Fitting an antibody to a PRC-barrel protein

The target's only tryptophan sat in a loop just past a leucine and a proline, in a site that mixed greasy side chains with exposed acids. That target was a PRC-barrel domain-containing protein, possibly a single domain of it, and the binder was an antibody Fv. Every structure here was computed, and every effect on binding came from a model's assessment of the interface, with nothing measured.

Target: MIQMPPSGFGREILNRPILDGAGDTLGYLSDFIFDPRSGKVVSLLVLISEELDPALLPWPVKKGLLEVPVEEVAEISNAIRLHQ

Starting antibody: VH: DVQLVESGGGLVQPGGSRKLSCAASGFTFSKYDMHWVRQAPEMGLEWVAYINHDSDVIYYGDTVKGRFTISRDNPKNTLFLQMTSLRSEDTAMYYCARALGEGSRIRRGMDYWGQGTSVTVSS VL: NIMLTQSPSSLAVSAGERVTMSCKSTQSLYYIYAGKYRLAWYQQKPGQSPKLLIYWASTRDSGVPDRFTGSGSGTDFTLTINSVQPEDLAVYYCHQNFRPSTFGGGTKLEIK

Predicted structure:
Amino acid sequence: MIQMPPSGFGREILNRPILDGAGDTLGYLSDFIFDPRSGKVVSLLVLISEELDPALLPWPVKKGLLEVPVEEVAEISNAIRLHQ
Amino acid sequence: DVQLVESGGGLVQPGGSRKLSCAASGFTFSKYDMHWVRQAPEMGLEWVAYINHDSDVIYYGDTVKGRFTISRDNPKNTLFLQMTSLRSEDTAMYYCARALGEGSRIRRGMDYWGQGTSVTVSS
Amino acid sequence: NIMLTQSPSSLAVSAGERVTMSCKSTQSLYYIYAGKYRLAWYQQKPGQSPKLLIYWASTRDSGVPDRFTGSGSGTDFTLTINSVQPEDLAVYYCHQNFRPSTFGGGTKLEIK
Repeated sequence: MIQMPPSGFGREILNRPILDGAGDTLGYLSDFIFDPRSGKVVSLLVLISEELDPALLPWPVKKGLLEVPVEEVAEISNAIRLHQ
Repeated sequence: DVQLVESGGGLVQPGGSRKLSCAASGFTFSKYDMHWVRQAPEMGLEWVAYINHDSDVIYYGDTVKGRFTISRDNPKNTLFLQMTSLRSEDTAMYYCARALGEGSRIRRGMDYWGQGTSVTVSS
Repeated sequence: NIMLTQSPSSLAVSAGERVTMSCKSTQSLYYIYAGKYRLAWYQQKPGQSPKLLIYWASTRDSGVPDRFTGSGSGTDFTLTINSVQPEDLAVYYCHQNFRPSTFGGGTKLEIK
């Protein structure tokens, strides 16, 4: 179950830190992908820290952007927390 | 030279409140994550709280969660710890400490520490 | 919560001797996304604030003499001082930085 805030401007969540299950910052929200037919967010695009090893991440990395399925989001507050 | 100077300690009654300050100099404070760590008399170290450079990510130790609030004022290069509902077991030397490395990095350690400020909770 | 047990609680050695001390955790400290162990070692000399020695189990902080070596993996970690100097008189703490982070109880090193 994805925990989302009631509503807000999409621009307001950009640049929020993305936290993994251990509470460490994986990166910052750079953009998101949505399905224009449904208007639903499909994925978050995360600008990741260079300290992370892309080969060890569970989601694809392309040009420094980690594509995290929206289903991985556990909570959105001042930070975006992932389940894992 | 990196300097961290804690202040605001002293004697306080149980149930009381106190706000600690940590003045930072010698580095770009707004780029570093910060911690509070305490040490009871003749005891080991206990981590208290963490705040990232933008105040977007905050964590507390289990023994202080709900009673203590960490905050920072980046323009004034100052870290704070607001303590409430103080208990005798909160008696300790309180250190502020800088996280190693600019920005929110994979957790490494705390490379610079202040000299501490003493809080005594006694009736 | 992850607990750290340090041993021995204290020891005394002569200058020049090799010293090892242990830190054991109740859970693995491996962080898979960076391939690092989240264990650090701190030195606290009498009357002073702690000083970071080692992070990620084996990486020395800048300016730390190379006689200090961190090793170990999983749940078992060791700090080694290859040739103890008089200035190494201190309590040594290990620290894990998962949530919530915790310190070990410390190992007191005395120099004869």

Numbering runs sequentially along each chain, without an antibody numbering scheme. Each candidate was built on the running best and compared with it.

1. The first candidate changed heavy-chain arginine 105 to lysine, light-chain tyrosine 31 to phenylalanine and light-chain glycine 35 to arginine. The arginine had formed a salt bridge with target Glu51, the tyrosine had hydrogen-bonded to target Asp20, and the glycine had grazed target Leu56. The model suggested that this probably left the antibody binding less tightly. No reliable pose emerged to explain why, although phenylalanine lacks the hydroxyl that suits an aspartate partner.

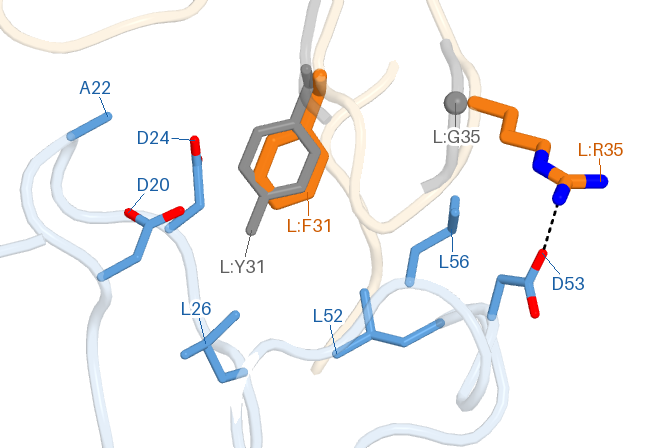
Light-chain tyrosine 31 to phenylalanine and glycine 35 to arginine near target Asp20 and Leu56, with old side chains gray, new ones orange and target residues blue. Here and below, any dashes link polar atoms that lie close in one sampled model; the description keeps to bonds found in a majority of the models.

2. Light-chain tyrosine 33 went to phenylalanine and light-chain arginine 99 to histidine. The tyrosine, in CDR-L1, had rested against target Asp20, Leu26, Leu57, Pro58 and Gln84 and hydrogen-bonded to the backbone at Asp53 and Gln84. The arginine, in CDR-L3, had lain against target Gly23. Predicted binding stayed about where it was. The phenylalanine kept the packing without the hydrogen bonds, while the histidine only brushed target Ala22. The ring seemed to matter more than its hydroxyl.

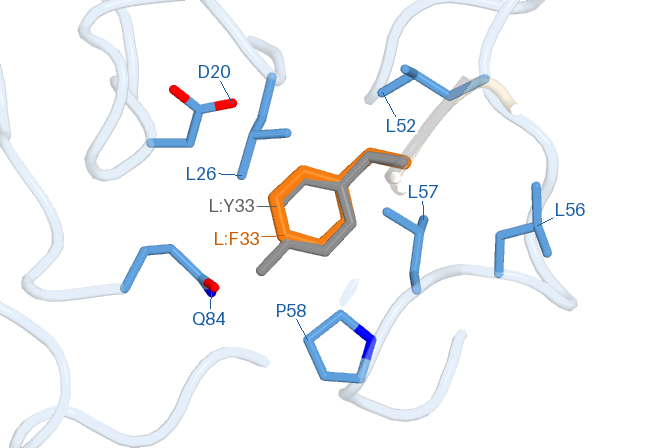
Light-chain tyrosine 33 to phenylalanine among target Leu26, Leu57, Pro58 and Gln84.

3. Light-chain tyrosine 33 to phenylalanine was next paired with light-chain arginine 38 to lysine. The tyrosine had occupied the patch around target Leu57, and the arginine had made a salt bridge with target Asp24. If tested, this candidate would be expected to finish far ahead, and it became the running best. The phenylalanine now also reached target Trp59. The lysine kept the salt bridge and packed against target Ala22, while heavy-chain Ser104 gained a hydrogen bond to target Glu51. The slimmer lysine may have let the loops settle closer, though it was never tried alone.

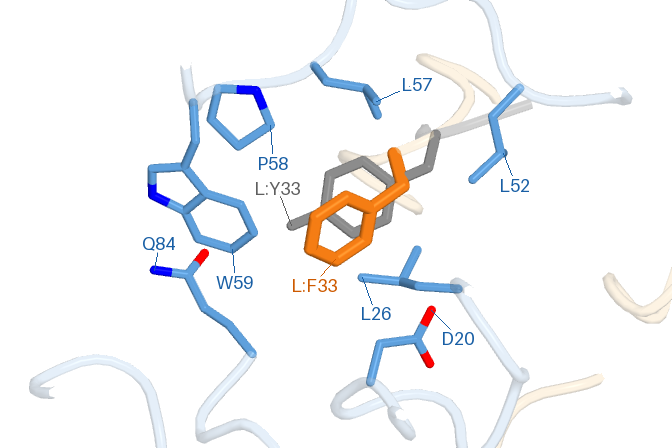
Light-chain tyrosine 33 to phenylalanine beside target Leu57, Pro58 and Trp59.

4. In CDR-H3, heavy-chain isoleucine 106 became alanine and heavy-chain arginine 107 became tyrosine. The isoleucine had nestled against target Asp24, Glu51 and Leu52, and the arginine had bonded to target Ala22 and Asp24. Modelled with the target, this variant appeared to be a much weaker binder. The alanine touched only target Glu51, and the tyrosine found no lasting contact. Losing hydrophobic bulk and a salt bridge together was the likely cost.

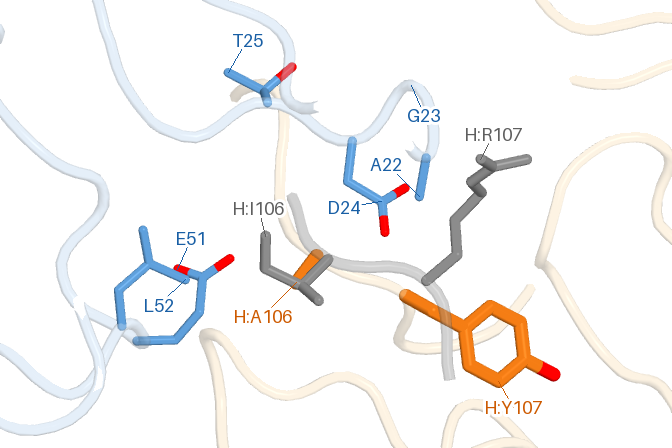
Heavy-chain isoleucine 106 to alanine and arginine 107 to tyrosine near target Asp24, Glu51 and Leu52.

5. Three heavy-chain neighbors changed: serine 104 to lysine, arginine 105 to tyrosine and isoleucine 106 to lysine. All had touched target Glu51, with the arginine also meeting Thr25 and Tyr28, and the isoleucine Asp24 and Leu52. The computed result was a large loss relative to the running best. The model could not place the antibody with confidence. Adding positive charge near an acid apparently could not make up for the loop's original fit.

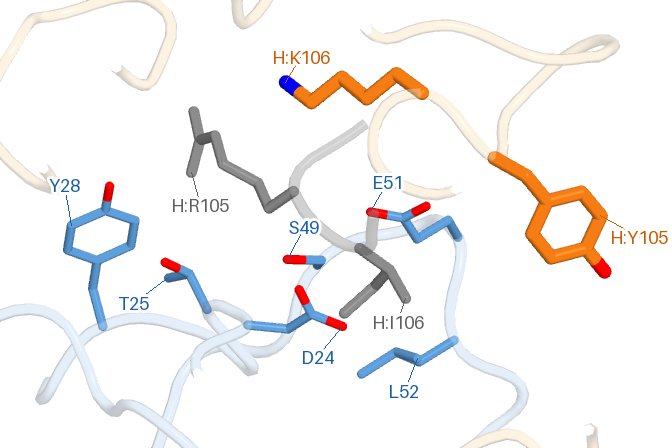
Heavy-chain arginine 105 to tyrosine and isoleucine 106 to lysine, laid onto the earlier pose near target Thr25, Glu51 and Leu52.

6. In CDR-H2, heavy-chain aspartate 56 went to glutamine and heavy-chain valine 57 to isoleucine. The aspartate had skimmed target Pro17 and Tyr28, and the valine had leaned on target Leu19. According to the model, the pair probably tightened binding, and both changes were carried forward. The glutamine's backbone hydrogen-bonded to target Asn78, and the isoleucine stayed on target Leu19. Shedding a negative charge beside an acidic site may have helped, as may the slightly larger hydrophobic side chain.

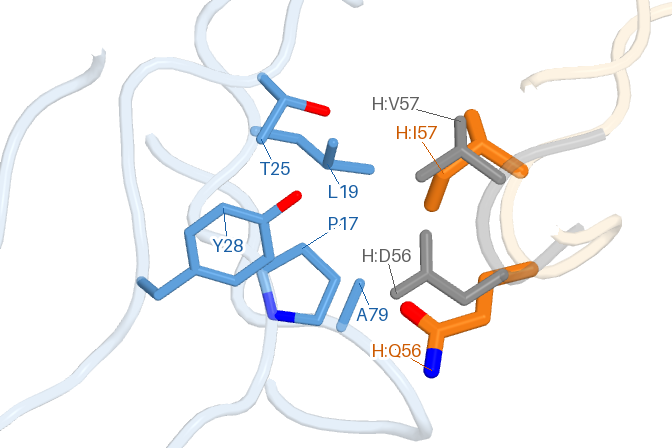
Heavy-chain valine 57 to isoleucine and aspartate 56 to glutamine near target Pro17, Leu19 and Tyr28.

7. Light-chain phenylalanine 33 returned to tyrosine, and light-chain phenylalanine 98 became methionine. The first ring had covered the patch that included target Trp59, and the second had sat on target Ala22. Predicted binding went down sharply. The tyrosine made backbone hydrogen bonds but lost target Trp59, and the methionine had no stable partner. A flexible chain may have been a poor substitute for a flat ring over the small alanine.

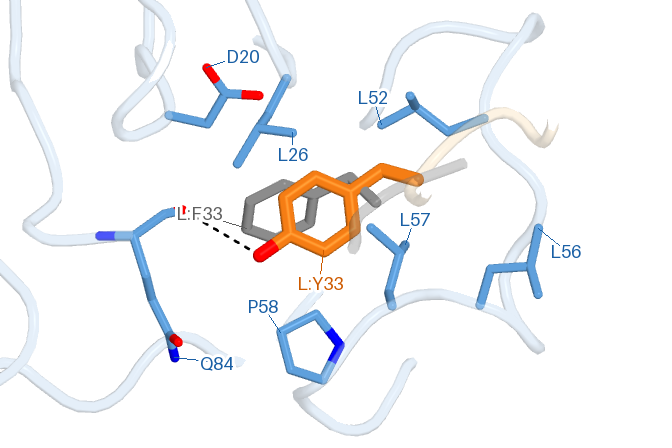
Light-chain phenylalanine 33 to tyrosine beside target Leu26, Leu57 and Pro58.

8. This candidate combined heavy-chain arginine 107 to glycine, light-chain tyrosine 31 to histidine and light-chain phenylalanine 33 to tyrosine. The arginine had gripped target Asp24, the tyrosine Asp20 and Ala22, and the phenylalanine the patch around Trp59. In a test, it would be expected to fall far behind the running best. The histidine hydrogen-bonded to target Asp20 and Asp24, but the glycine held nothing and the new tyrosine missed target Trp59. The histidine's bonds seemingly could not replace those contacts.

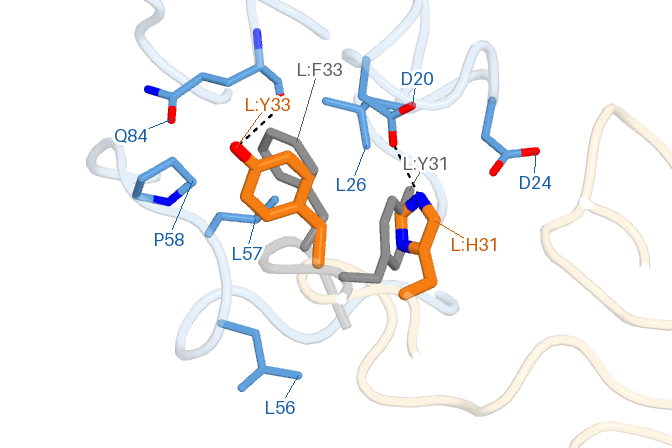
Light-chain phenylalanine 33 to tyrosine and tyrosine 31 to histidine near target Asp20, Asp24 and Leu57.

9. Heavy-chain isoleucine 57 went to methionine, heavy-chain arginine 105 to histidine and light-chain phenylalanine 98 to leucine. They had touched, respectively, target Leu19, Thr25 and Glu51, and Ala22. The modelled complex pointed to a weaker binder. The methionine kept target Leu19 and the histidine kept Thr25, but the backbone bond to Glu51 disappeared and the leucine scarcely reached Ala22. Several small losses probably added up.

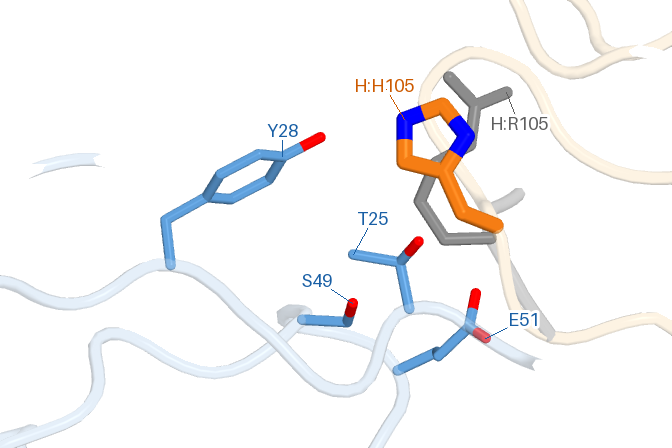
Heavy-chain arginine 105 to histidine near target Thr25, Tyr28 and Glu51.

10. Heavy-chain isoleucine 106 to alanine came with light-chain phenylalanine 33 to tryptophan. The isoleucine had packed against target Asp24, Glu51 and Leu52, and the phenylalanine against the patch around Leu57. Binding, as computed, showed a large loss. The pose shifted and the alanine lost its hold. The new tryptophan met target Leu56 but gave up Trp59 and Gln84. A gap under one loop and a bulkier ring in another may have unseated the antibody.

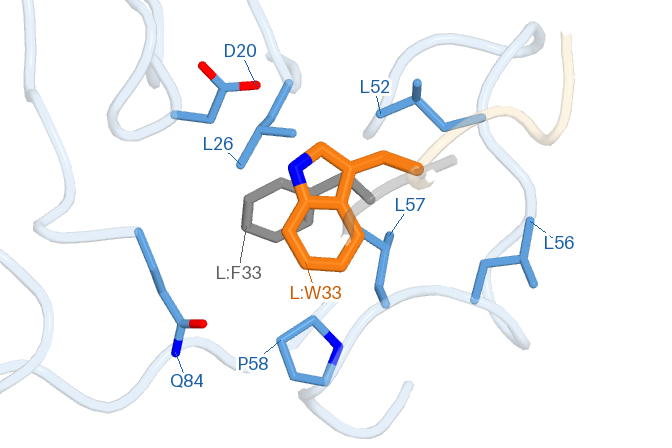
Light-chain phenylalanine 33 to tryptophan beside target Leu56, Leu57 and Pro58.

11. Heavy-chain arginine 105 became histidine and light-chain lysine 38 became leucine. The arginine had bonded through its backbone to target Thr25 and Glu51, and the lysine had paired with target Asp24 and touched Ala22. By the model's estimate, this probably left binding far weaker. No trustworthy pose was found. Since the same histidine had allowed one in candidate 9, suspicion fell on the leucine, which cannot form a salt bridge.

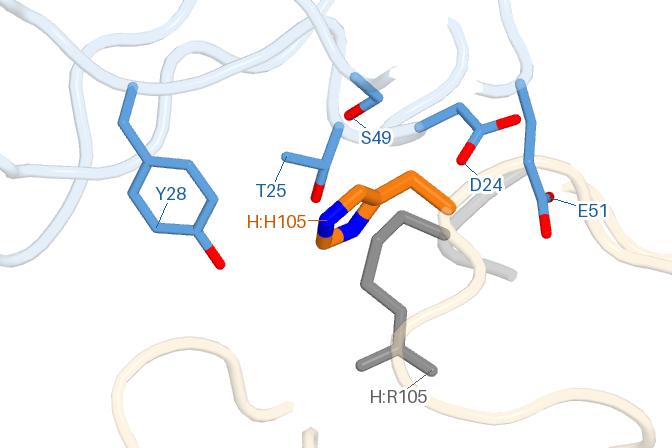
Heavy-chain arginine 105 to histidine near target Asp24, Thr25 and Glu51.

12. Heavy-chain histidine 53 went to tryptophan and heavy-chain isoleucine 106 to lysine. The histidine had just reached target Tyr28, while the isoleucine had lain against target Asp24, Glu51 and Leu52. Predicted binding dropped steeply. As with the same lysine in candidate 5, the pose was too uncertain to read. The position may need a hydrophobic side chain despite the acids around it, though the tryptophan could also have been responsible.

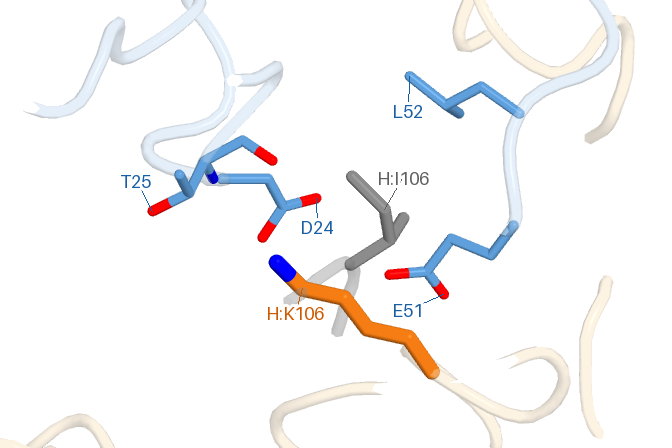
Heavy-chain isoleucine 106 to lysine, laid onto the earlier pose near target Asp24, Glu51 and Leu52.

13. Heavy-chain arginine 105 became alanine, while light-chain phenylalanine 98 and arginine 99 both became methionine. The heavy-chain arginine had held target Thr25 and Glu51. Both light-chain residues had touched target Ala22, with the arginine also close to the like-charged target Arg81. If tested, the candidate would be expected to trail the running best by a wide margin. The methionines kept target Ala22, but the alanine let go of Thr25, and light-chain Phe33 lost target Trp59. Loosening CDR-H3 may have outweighed any relief from charge repulsion.

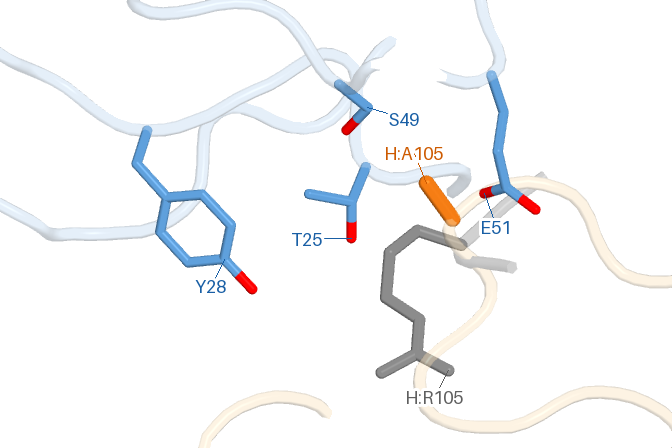
Heavy-chain arginine 105 to alanine near target Thr25 and Glu51.

14. Heavy-chain arginine 107 went to isoleucine and light-chain phenylalanine 33 to tryptophan. The arginine had bonded to target Ala22 and Asp24, and the phenylalanine had reached target Trp59. In the modelled complex, the variant looked a far weaker binder. The isoleucine hardly met target Asp24, and the new tryptophan again touched Leu56 and missed Trp59. Light-chain Arg99 picked up a salt bridge to target Asp24, which apparently did not compensate.

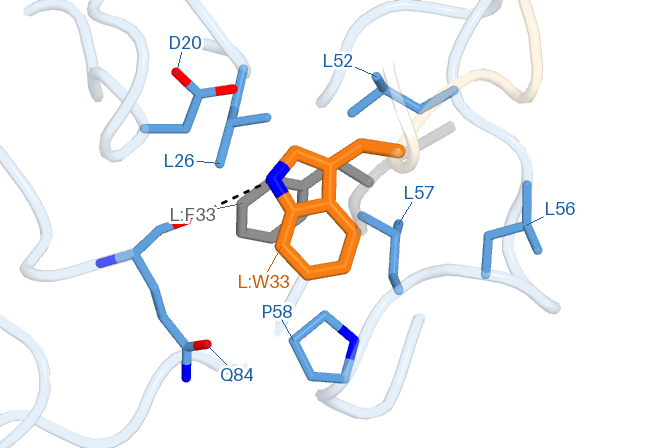
Light-chain phenylalanine 33 to tryptophan among target Leu26, Leu56, Pro58 and Gln84.

15. Heavy-chain isoleucine 57 to leucine accompanied light-chain phenylalanine 33 to tyrosine. The isoleucine had rested on target Leu19 and the phenylalanine on the patch around Trp59. The computed outcome was a loss relative to the running best. The leucine added target Pro17, but the pose moved, the new tyrosine missed target Trp59, and heavy-chain Tyr59 came off target Gly23. The different branching of leucine may have nudged CDR-H2 out of place.

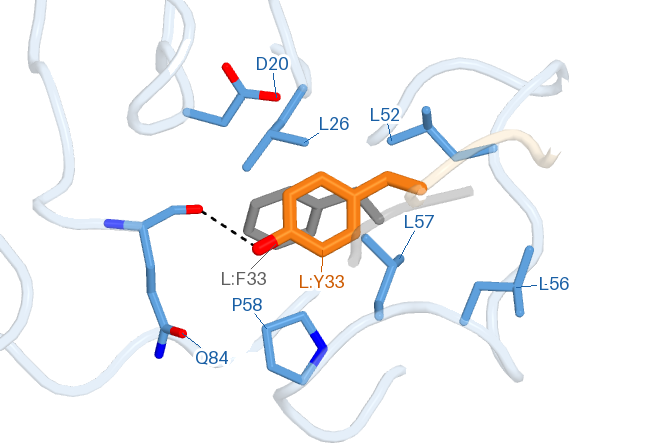
Light-chain phenylalanine 33 to tyrosine near target Asp20, Leu57 and Gln84.

16. Three light-chain residues changed: phenylalanine 33 to tyrosine, alanine 34 to lysine and arginine 99 to phenylalanine. The phenylalanine had covered the patch around target Trp59, and the alanine had grazed target Leu56. The arginine had bonded to the backbone of target Ala22, near Arg81. The model suggested that the set probably tightened binding, and all three were kept. This time the tyrosine retained target Trp59 while bonding to the Gln84 backbone. The lysine hydrogen-bonded to the backbone of target Glu51 and packed against Leu52. The new phenylalanine kept the bond to target Ala22, covered Gly23 and removed a likely repulsion. Any of these could have contributed.

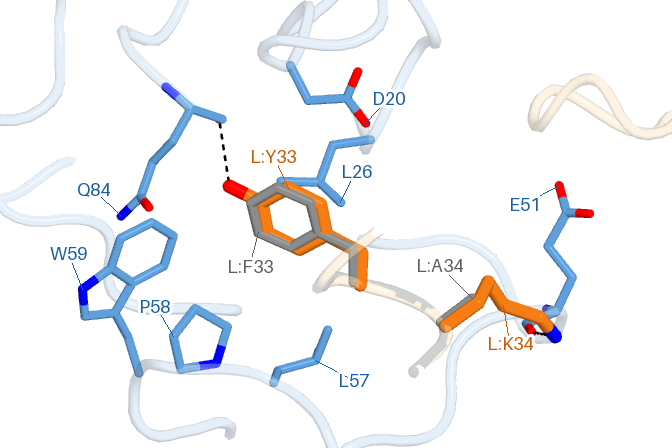
Light-chain phenylalanine 33 to tyrosine and alanine 34 to lysine near target Glu51, Leu57, Trp59 and Gln84.

Candidate 16 was the overall best, with a confidently modelled interface and far stronger predicted binding than the start. It carried heavy-chain Gln56 and Ile57 and light-chain Lys34, Lys38 and Phe99, with light-chain position 33 back at its original tyrosine.

Final antibody: VH: DVQLVESGGGLVQPGGSRKLSCAASGFTFSKYDMHWVRQAPEMGLEWVAYINHDSQIIYYGDTVKGRFTISRDNPKNTLFLQMTSLRSEDTAMYYCARALGEGSRIRRGMDYWGQGTSVTVSS VL: NIMLTQSPSSLAVSAGERVTMSCKSTQSLYYIYKGKYKLAWYQQKPGQSPKLLIYWASTRDSGVPDRFTGSGSGTDFTLTINSVQPEDLAVYYCHQNFFPSTFGGGTKLEIK

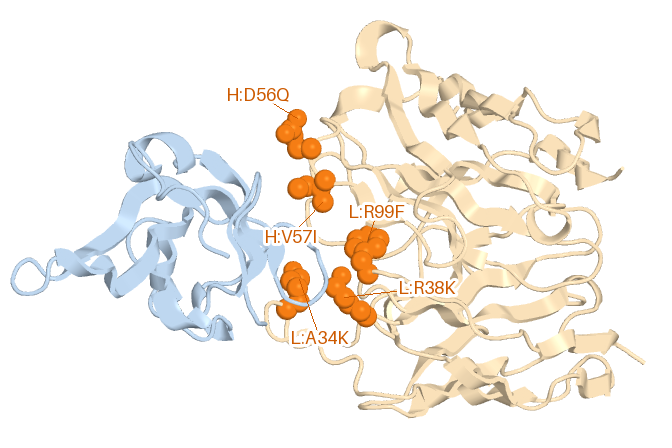
The whole final complex, with the target pale blue, the antibody pale orange and side chains that differ from the start as orange spheres.

Because the changes came in groups, the lessons for single positions remained inferences. The predictions favored phenylalanine or tyrosine at light-chain 33, seated on target Leu26, Leu57 and Pro58 and reaching Trp59. Around the target loop from Asp20 to Asp24, they favored light-chain Tyr31 as a hydrogen-bond partner, light-chain Lys38 for a salt bridge and heavy-chain Arg107 against the same acid, Asp24. Flat rings at light-chain 98 and 99 and heavy-chain 59 suited target Ala22 and Gly23.

Along target Thr25, Glu51 and Leu52, the predictions favored leaving heavy-chain Ser104, Arg105 and Ile106 intact for their hydrogen bonds and close packing, with light-chain Lys34 reaching in. Heavy-chain Ile57 suited target Pro17 and Leu19. The things to avoid, by the same predictions, were tryptophan at light-chain 33, a small or charged residue at heavy-chain 106, replacing phenylalanine at light-chain 98, and removing the positive side chains that faced target Asp24.